# Side-chain swaps in a minibinder against a Rhodococcus STAS domain protein

The target was a STAS domain-containing protein from an unclassified Rhodococcus.

Target sequence: MTSHTPSTDQLPISFTIDAPVTGSPTLTVHGDVDLVTAFEFETALRHRLAVSALVLDLGGVEFFSSAGVTAIENALAESPHAIDSVIAPSMRVRRTLGVLELDRLVPITVGE

Starting binder: RRFEISDARIRRIARAFEELGVELDDPDDDARLMADIFGLPRREAYELQAELAREMIEELRDPRARSREERRRIILRYVYRMRELARELLRRA

Predicted structure:
């Protein structure tokens, strides 16, 4: 009886990791990435990027701010591995990412 | 350190707001997008962020804000106000 379900009801932020047979693991983020939660987000990125490249999945994020962009920039600057792509199916999130020019740093996709 | 928003990033955010302000047609949606970009926590600061963004949008719609330069000055003032509020919220005086 093992059910590991990330809870998006919990207030701050949570993460799941899925390692496919081939390619980079996917780190999925759940919750808001704001000025308060960005520290946890950056920490999770640094930990994973110390081990391997990753795909960053923002499909569980409805609110992604400039603090999240800064967290990604900081993590990439100090880590030996890259983010292969950012999956952002939400138009709201993609609009924010585009306004803040994250697409100059990493590819952004819708998924699929 | 973990919360520092540099002047260079402030200018990037202000330019983004300037571009959005030219094309915005719904002040409440515009205020929400500007709050999204700046990123104060929705639970603690949403009303304050929205109020500041709405004030900015109303100033941008004033016929006296005709020039690009004047609109940029208005936007910069409000983005700096948002940064100061964020500093206060996260440091809590």
């Amino acid at each position: 009886m093992t059910s590991h379900t990330p809870s998006t009801d919990q207030l701050p932020i949570s993460f799941t990791i899925d390692a496919p047979v081939t390619g980079s693991p996917t780190l999925t983020v759940h919750g808001d990435v704001d000025l308060v939660t960005a520290f946890e987000f950056e920490t999770a990125l640094r930990h994973r990027l110390a081990v391997s490249a990753l795909v960053l999945d923002l499909g569980g994020v409805e609110f992604f701010s400039s603090a999240g962009v800064t967290a990604i920039e900081n993590a990439l600057a100090e880590s030996p591995h890259a983010i292969d792509s950012v999956i952002a199916p939400s138009m709201r999130v993609r609009r924010t990412l585009g306004v803040l020019e994250l697409d100059r740093l990493v590819p952004i996709t819708v998924g699929e | 350190r973990r919360f520092e928003i540099s002047d260079a990033r402030i200018r990037r955010i202000a330019r983004a707001f300037e571009e959005l302000g030219v094309e915005l047609d719904d002040p409440d949606d515009d205020a929400r997008l500007m709050a999204d970009i700046f990123g104060l926590p929705r639970r603690e600061a949403y009303e304050l962020q929205a109020e500041l963004a709405r004030e900015m949008i109303e100033e941008l719609r004033d016929p006296r804000a005709r020039s690009r330069e004047e609109r940029r000055r208005i936007i910069l003032r409000y983005v700096y106000r948002m940064r100061e509020l964020a500093r206060e919220l996260l440091r809590r005086a």

All structures and binding effects here were computed, not measured in a laboratory.

## Mutant 1: R32K and D36I

With R32K and D36I, the binder was expected to bind less tightly. In helix 2, D36 had rested against target F63 and formed a salt bridge with target R92, which R32 only grazed. The mutant could not be placed reliably. Isoleucine cannot pair with arginine's charge, a possible cause.

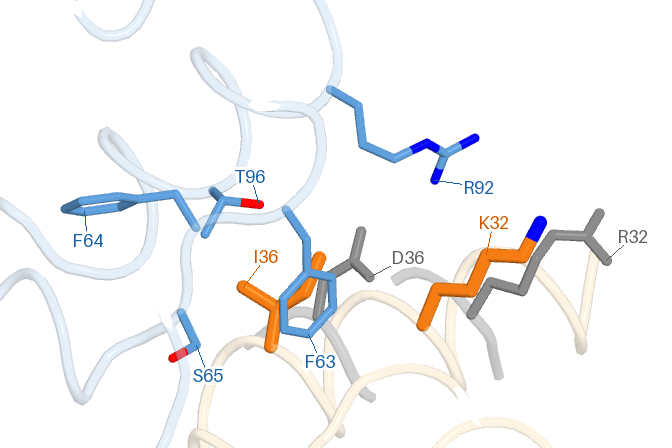
D36I and R32K near target F63 and R92, with old side chains gray, new ones orange and target residues blue. In every panel, a dashed line is a polar contact in that particular model; some don't hold up in repeat predictions, and the text doesn't count them.

## Mutant 2: F3M and E19R

For F3M with E19R, predicted binding improved over the start, and both swaps were kept. In the N-terminal loop, F3 had touched target L35, while M3 also reached target V36. In helix 1, E19 had lacked a steady partner. R19 hydrogen-bonded to the target's V99 backbone and paired with its E101, despite the like charge of target R104 nearby. Either swap may have helped.

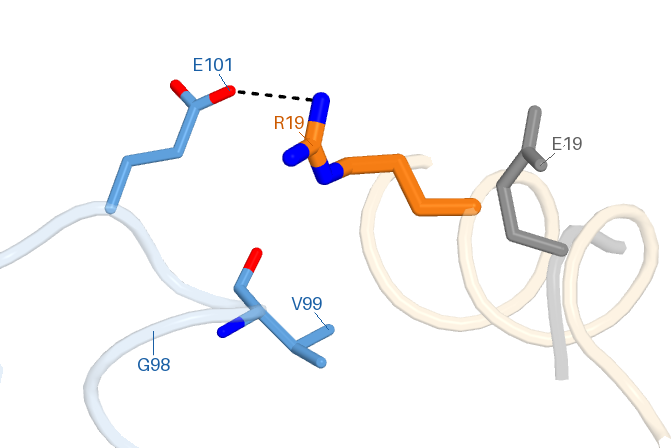
E19R beside target G98, V99 and E101.

## Mutant 3: R19K and G39Y

The R19K/G39Y variant probably bound much less strongly, the prediction yielding no dependable complex. Lysine kept the charge of R19 but offered fewer hydrogen-bonding options toward target V99 and E101. G39, in the loop after helix 2, had made a backbone hydrogen bond with target L35, an approach that tyrosine might obstruct.

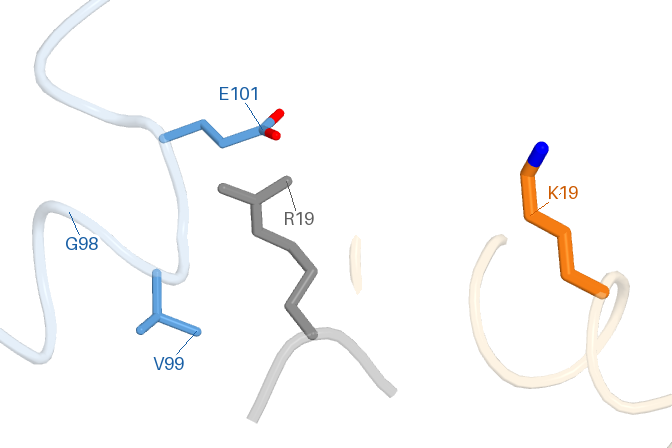
R19K, overlaid on the earlier design's pose, near target V99 and E101.

## Mutant 4: D36Y and R42N

With D36Y and R42N, the binder was expected to bind far less tightly, and its placement was uncertain. D36 had paired with target R92, and loop residue R42 with target D32 and E62. Both had also leaned on target F63. Neutral replacements could not form those salt bridges, which may explain the decline.

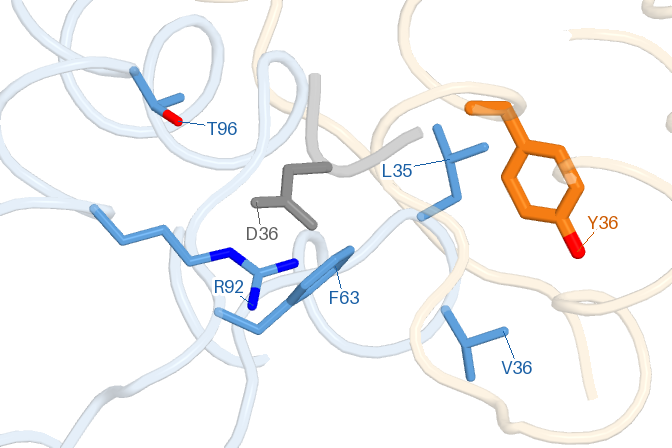
D36Y, overlaid on the earlier design's pose, near target F63 and R92.

## Mutant 5: L40Q and P41G

For L40Q with P41G, predicted binding deteriorated sharply against the best design so far. These loop residues had covered a target loop, L40 meeting L35 and P41 meeting D34 and V36. No trustworthy arrangement emerged. Glutamine is more polar than leucine and glycine more flexible than proline, so both packing and loop shape may have suffered.

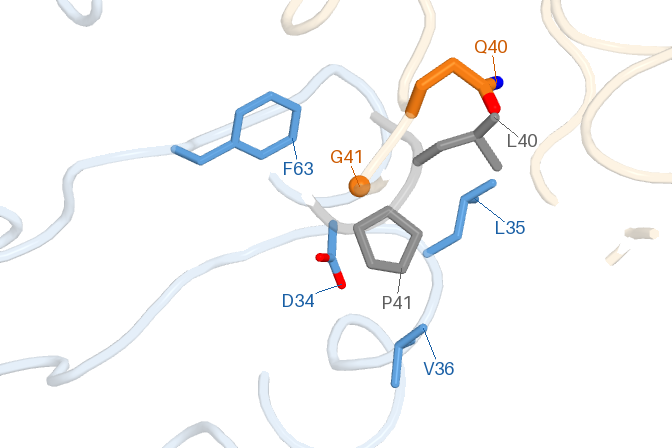
P41G and L40Q near target D34, L35, V36 and F63.

## Mutant 6: L33A, P63G and V79L

The L33A/P63G/V79L variant was predicted to bind less strongly. In helix 2, L33 had lain against target R95 and T96, whereas the shorter alanine only brushed R95. Binder positions 63, in a loop, and 79, in helix 4, had no steady target contact before or after. Contacts also shifted elsewhere, so lost packing at 33 was only a plausible explanation.

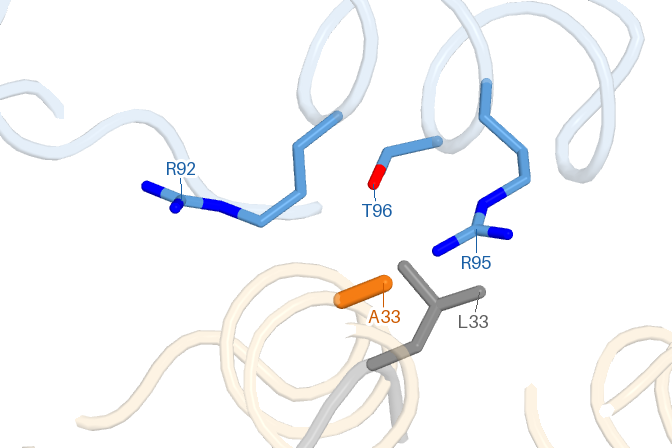
L33A near target R92, R95 and T96.

## Mutant 7: M3F and R12H

With M3F and R12H, the binder was expected to bind less tightly. Restoring F3 kept contact with target L35 but gave up V36. In helix 1, R12 had made a salt bridge with target E73 and a hydrogen bond to the target's L100 backbone. Histidine, shorter and mostly neutral, merely rested against L100, which may have contributed.

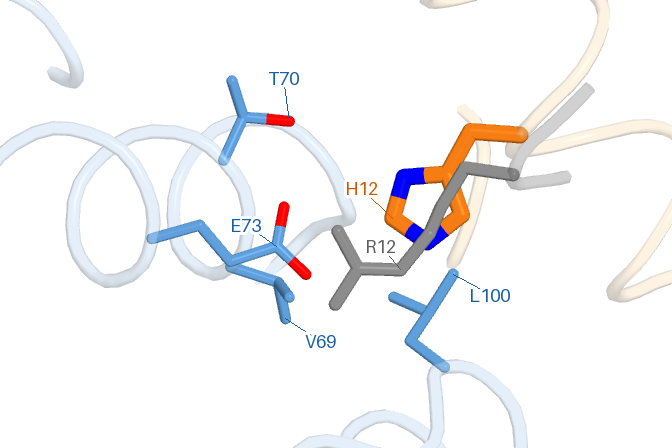
R12H near target E73 and L100.

## Mutant 8: R32L and I37L

For R32L with I37L, modelled binding deteriorated, with no reliable docking. R32 had scarcely met target R92, but I37, in helix 2, had hydrogen-bonded through its backbone to target S66. Leucine has the same backbone groups, so any effect at 37 presumably arose from its different branching.

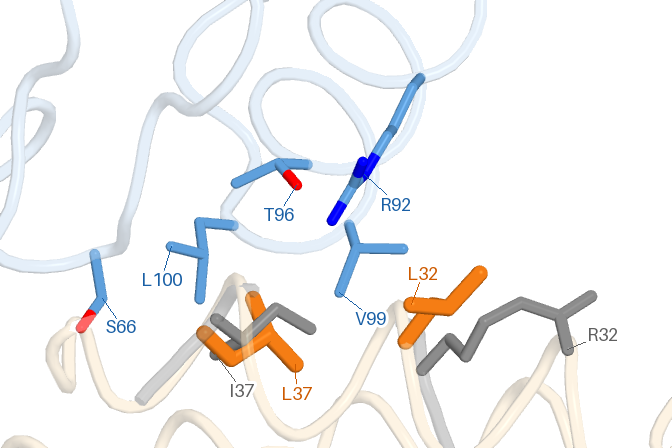
I37L and R32L near target S66, R92, V99 and L100.

## Mutant 9: L20F and R42W

The L20F/R42W variant probably bound much less strongly, and its computed position was doubtful. L20, in helix 1, had contacted target V99, where a phenyl ring might fit poorly. Tryptophan at 42, like asparagine earlier, lacked the charge to pair with target D32 and E62.

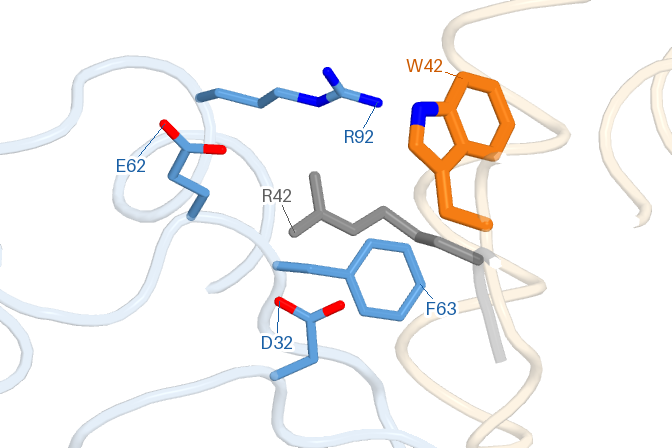
R42W, overlaid on the earlier design's pose, near target D32, E62 and F63.

## Mutant 10: L33I and A35K

With L33I and A35K, the binder was expected to bind far less tightly, without a credible binding geometry. Isoleucine branches nearer the backbone than leucine and might have disturbed helix 2 where it met target R95 and T96. Binder A35 had just skimmed target F63, possibly leaving little room for lysine.

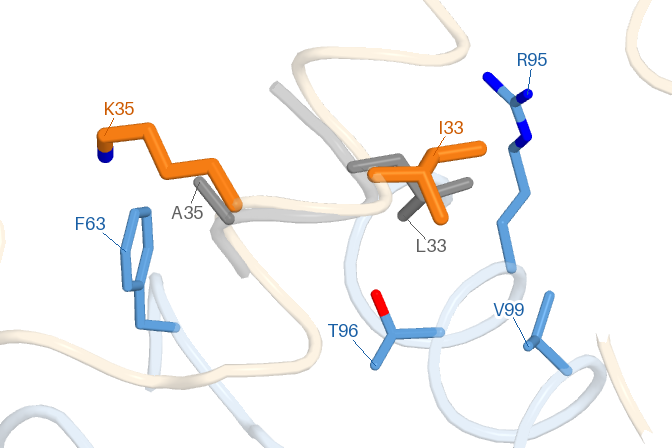
L33I and A35K near target F63, R95 and T96.

## Mutant 11: R2V and R9M

For R2V with R9M, predicted binding improved, making this the best design so far. In the N-terminal loop, R2 had lacked a steady contact, while V2 settled against target L35. In helix 1, R9 had touched target L35 and A67, and M9 met A67 and T70. Binder M3 gained a backbone hydrogen bond with target L35, and R1 reached target F39, although R12 lost its bond to target L100. Uncharged side chains seemed to suit this largely nonpolar patch.

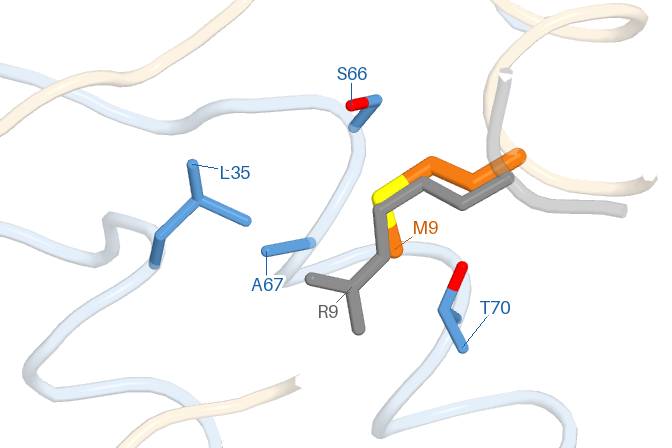
R9M near target L35, A67 and T70.

## Mutant 12: M9Q and A35V

The M9Q/A35V variant was predicted to bind less strongly. Glutamine traded methionine's packing against target A67 and T70 for contact with S66 and hydrogen bonds to S66 and T70. Binder V35 lost alanine's faint contact with target F63, and binder A16 and I37 stopped touching target V99. The new hydrogen bonds apparently did not repay the lost packing.

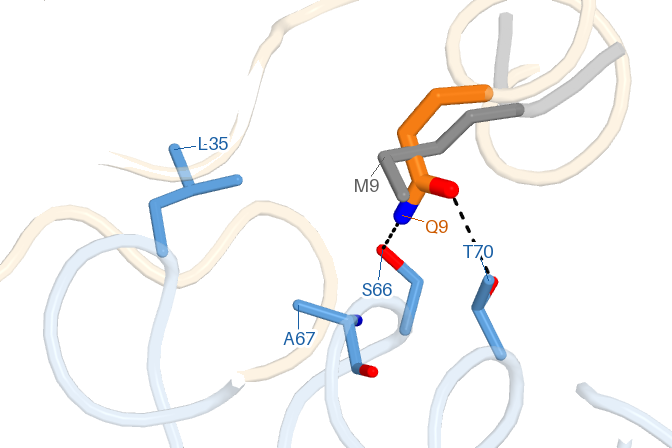
M9Q near target S66, A67 and T70.

## Mutant 13: R1S, R19A and D36Y

With R1S, R19A and D36Y, the binder was expected to bind far less tightly, and could not be positioned with any certainty. R1 had lain against target F39, R19 had paired with target E101, and D36 with target R92. Removing these charges together left their individual roles unresolved.

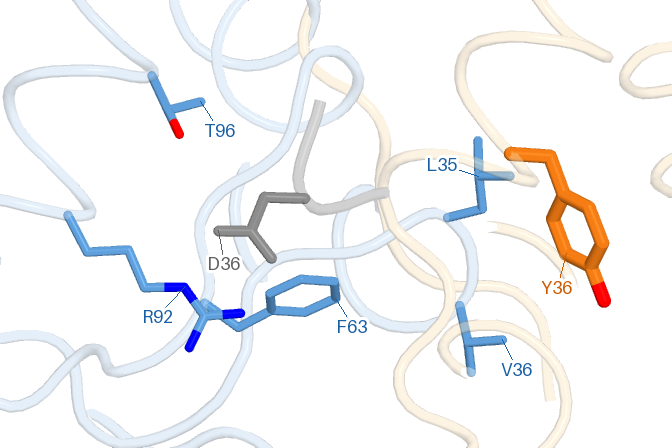
D36Y, overlaid on the earlier design's pose, near target F63, R92 and T96.

## Mutant 14: R12K and G39V

For R12K with G39V, modelled binding deteriorated greatly, leaving no dependable structure of the pair. R12 had touched target V69 and L100, hydrogen-bonded to T70 and paired with E73. Lysine, like histidine, might not reproduce arginine's reach and hydrogen bonding. Valine at 39, like tyrosine, might have hindered the backbone bond to target L35.

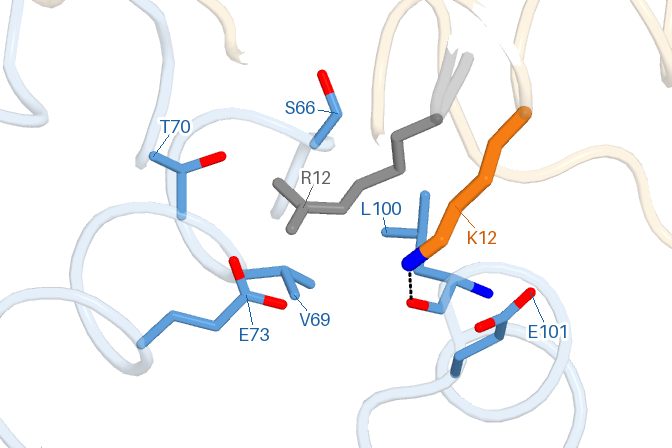
R12K near target V69, T70, E73 and L100.

## Mutant 15: I5F and L33S

The I5F/L33S variant probably bound less strongly, according to the prediction. In the N-terminal loop, F5 touched target L35 as I5 had. Serine at 33, like alanine, reduced leucine's packing against target R95 to a glancing contact, again suggesting a need for nonpolar bulk. Binder R42 also lost its salt bridge with target E62.

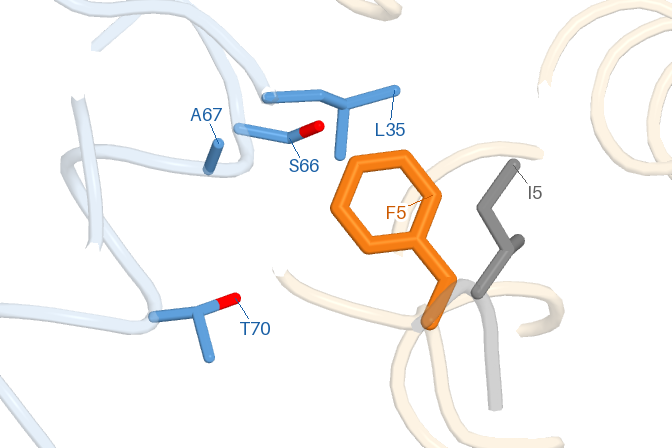
I5F near target L35, S66, A67 and T70.

## Mutant 16: A16S and L24I

With A16S and L24I, the binder was expected to bind far less tightly, and no reliable complex formed. A16, in helix 1, had sat against target V99, where a hydroxyl would face a nonpolar surface. Loop residue L24 had only grazed target R95. These modest contacts did not readily explain so large a drop.

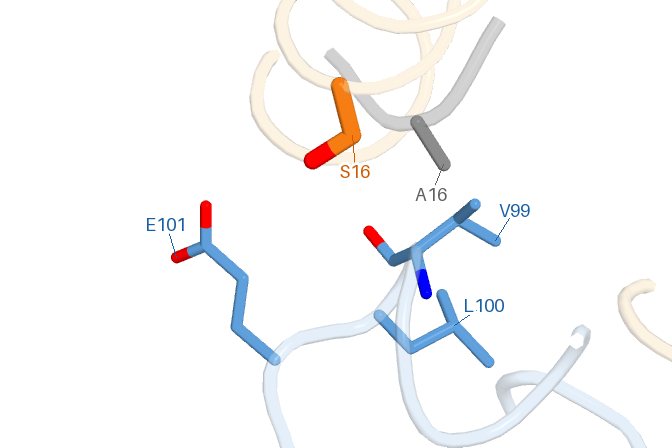
A16S, overlaid on the earlier design's pose, near target V99, L100 and E101.

## Mutant 17: I10V, P27L and F38M

For I10V, P27L and F38M together, predicted binding improved greatly, and all were kept. Positions 10, in helix 1, and 27, in helix 2, had no steady target contact before or after. F38, also in helix 2, had brushed target L35, S65 and S66, and M38 brushed only L35. The swapped residues' contacts did not explain the gain. Elsewhere, binder D30 gained a salt bridge with target R95, and R12 regained its bond to the target's L100 backbone while losing the one to T70, perhaps because the helices settled differently.

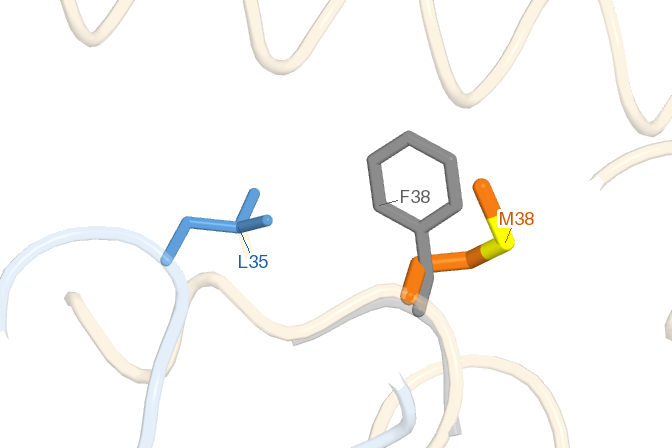
F38M beside target L35.

## The final design

Mutant 17 was the best overall, carrying R2V, F3M, R9M, I10V, E19R, P27L and F38M. It had a confidently modelled interface and was predicted to bind far better than the start.

Final binder: RVMEISDAMVRRIARAFERLGVELDDLDDDARLMADIMGLPRREAYELQAELAREMIEELRDPRARSREERRRIILRYVYRMRELARELLRRA

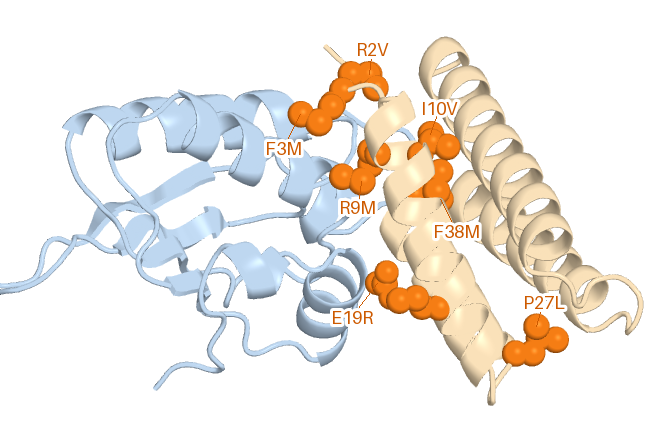
The final complex, with the target pale blue, the binder pale orange and side chains that differ from the start as orange spheres.

## What the predictions favor for this target

Swaps always came in groups, so preferences at single positions remained inferences.

The predictions favored nonpolar cover around target L35, F39 and S66 to T70, supplied by binder V2, M3, I5 and M9. Against target V99 they favored binder A16, L20 and I37, and against target R95, leucine at 33. Backbone hydrogen bonds joined binder M3 and G39 to target L35, and binder I37 to target S66, while binder P41 covered target D34 and F63.

They also favored complementary charges: binder R12 and R19 for target E73 and E101, binder D36 for target R92, and binder D29 and D30 for target R95. Binder R42 paired with target acids in earlier designs, though not in the final one.

The changes to avoid, on these predictions, were removing those charges, substituting lysine for arginine at 12 or 19, enlarging G39, shrinking or rebranching L33, and making positions 9, 16 or 40 polar.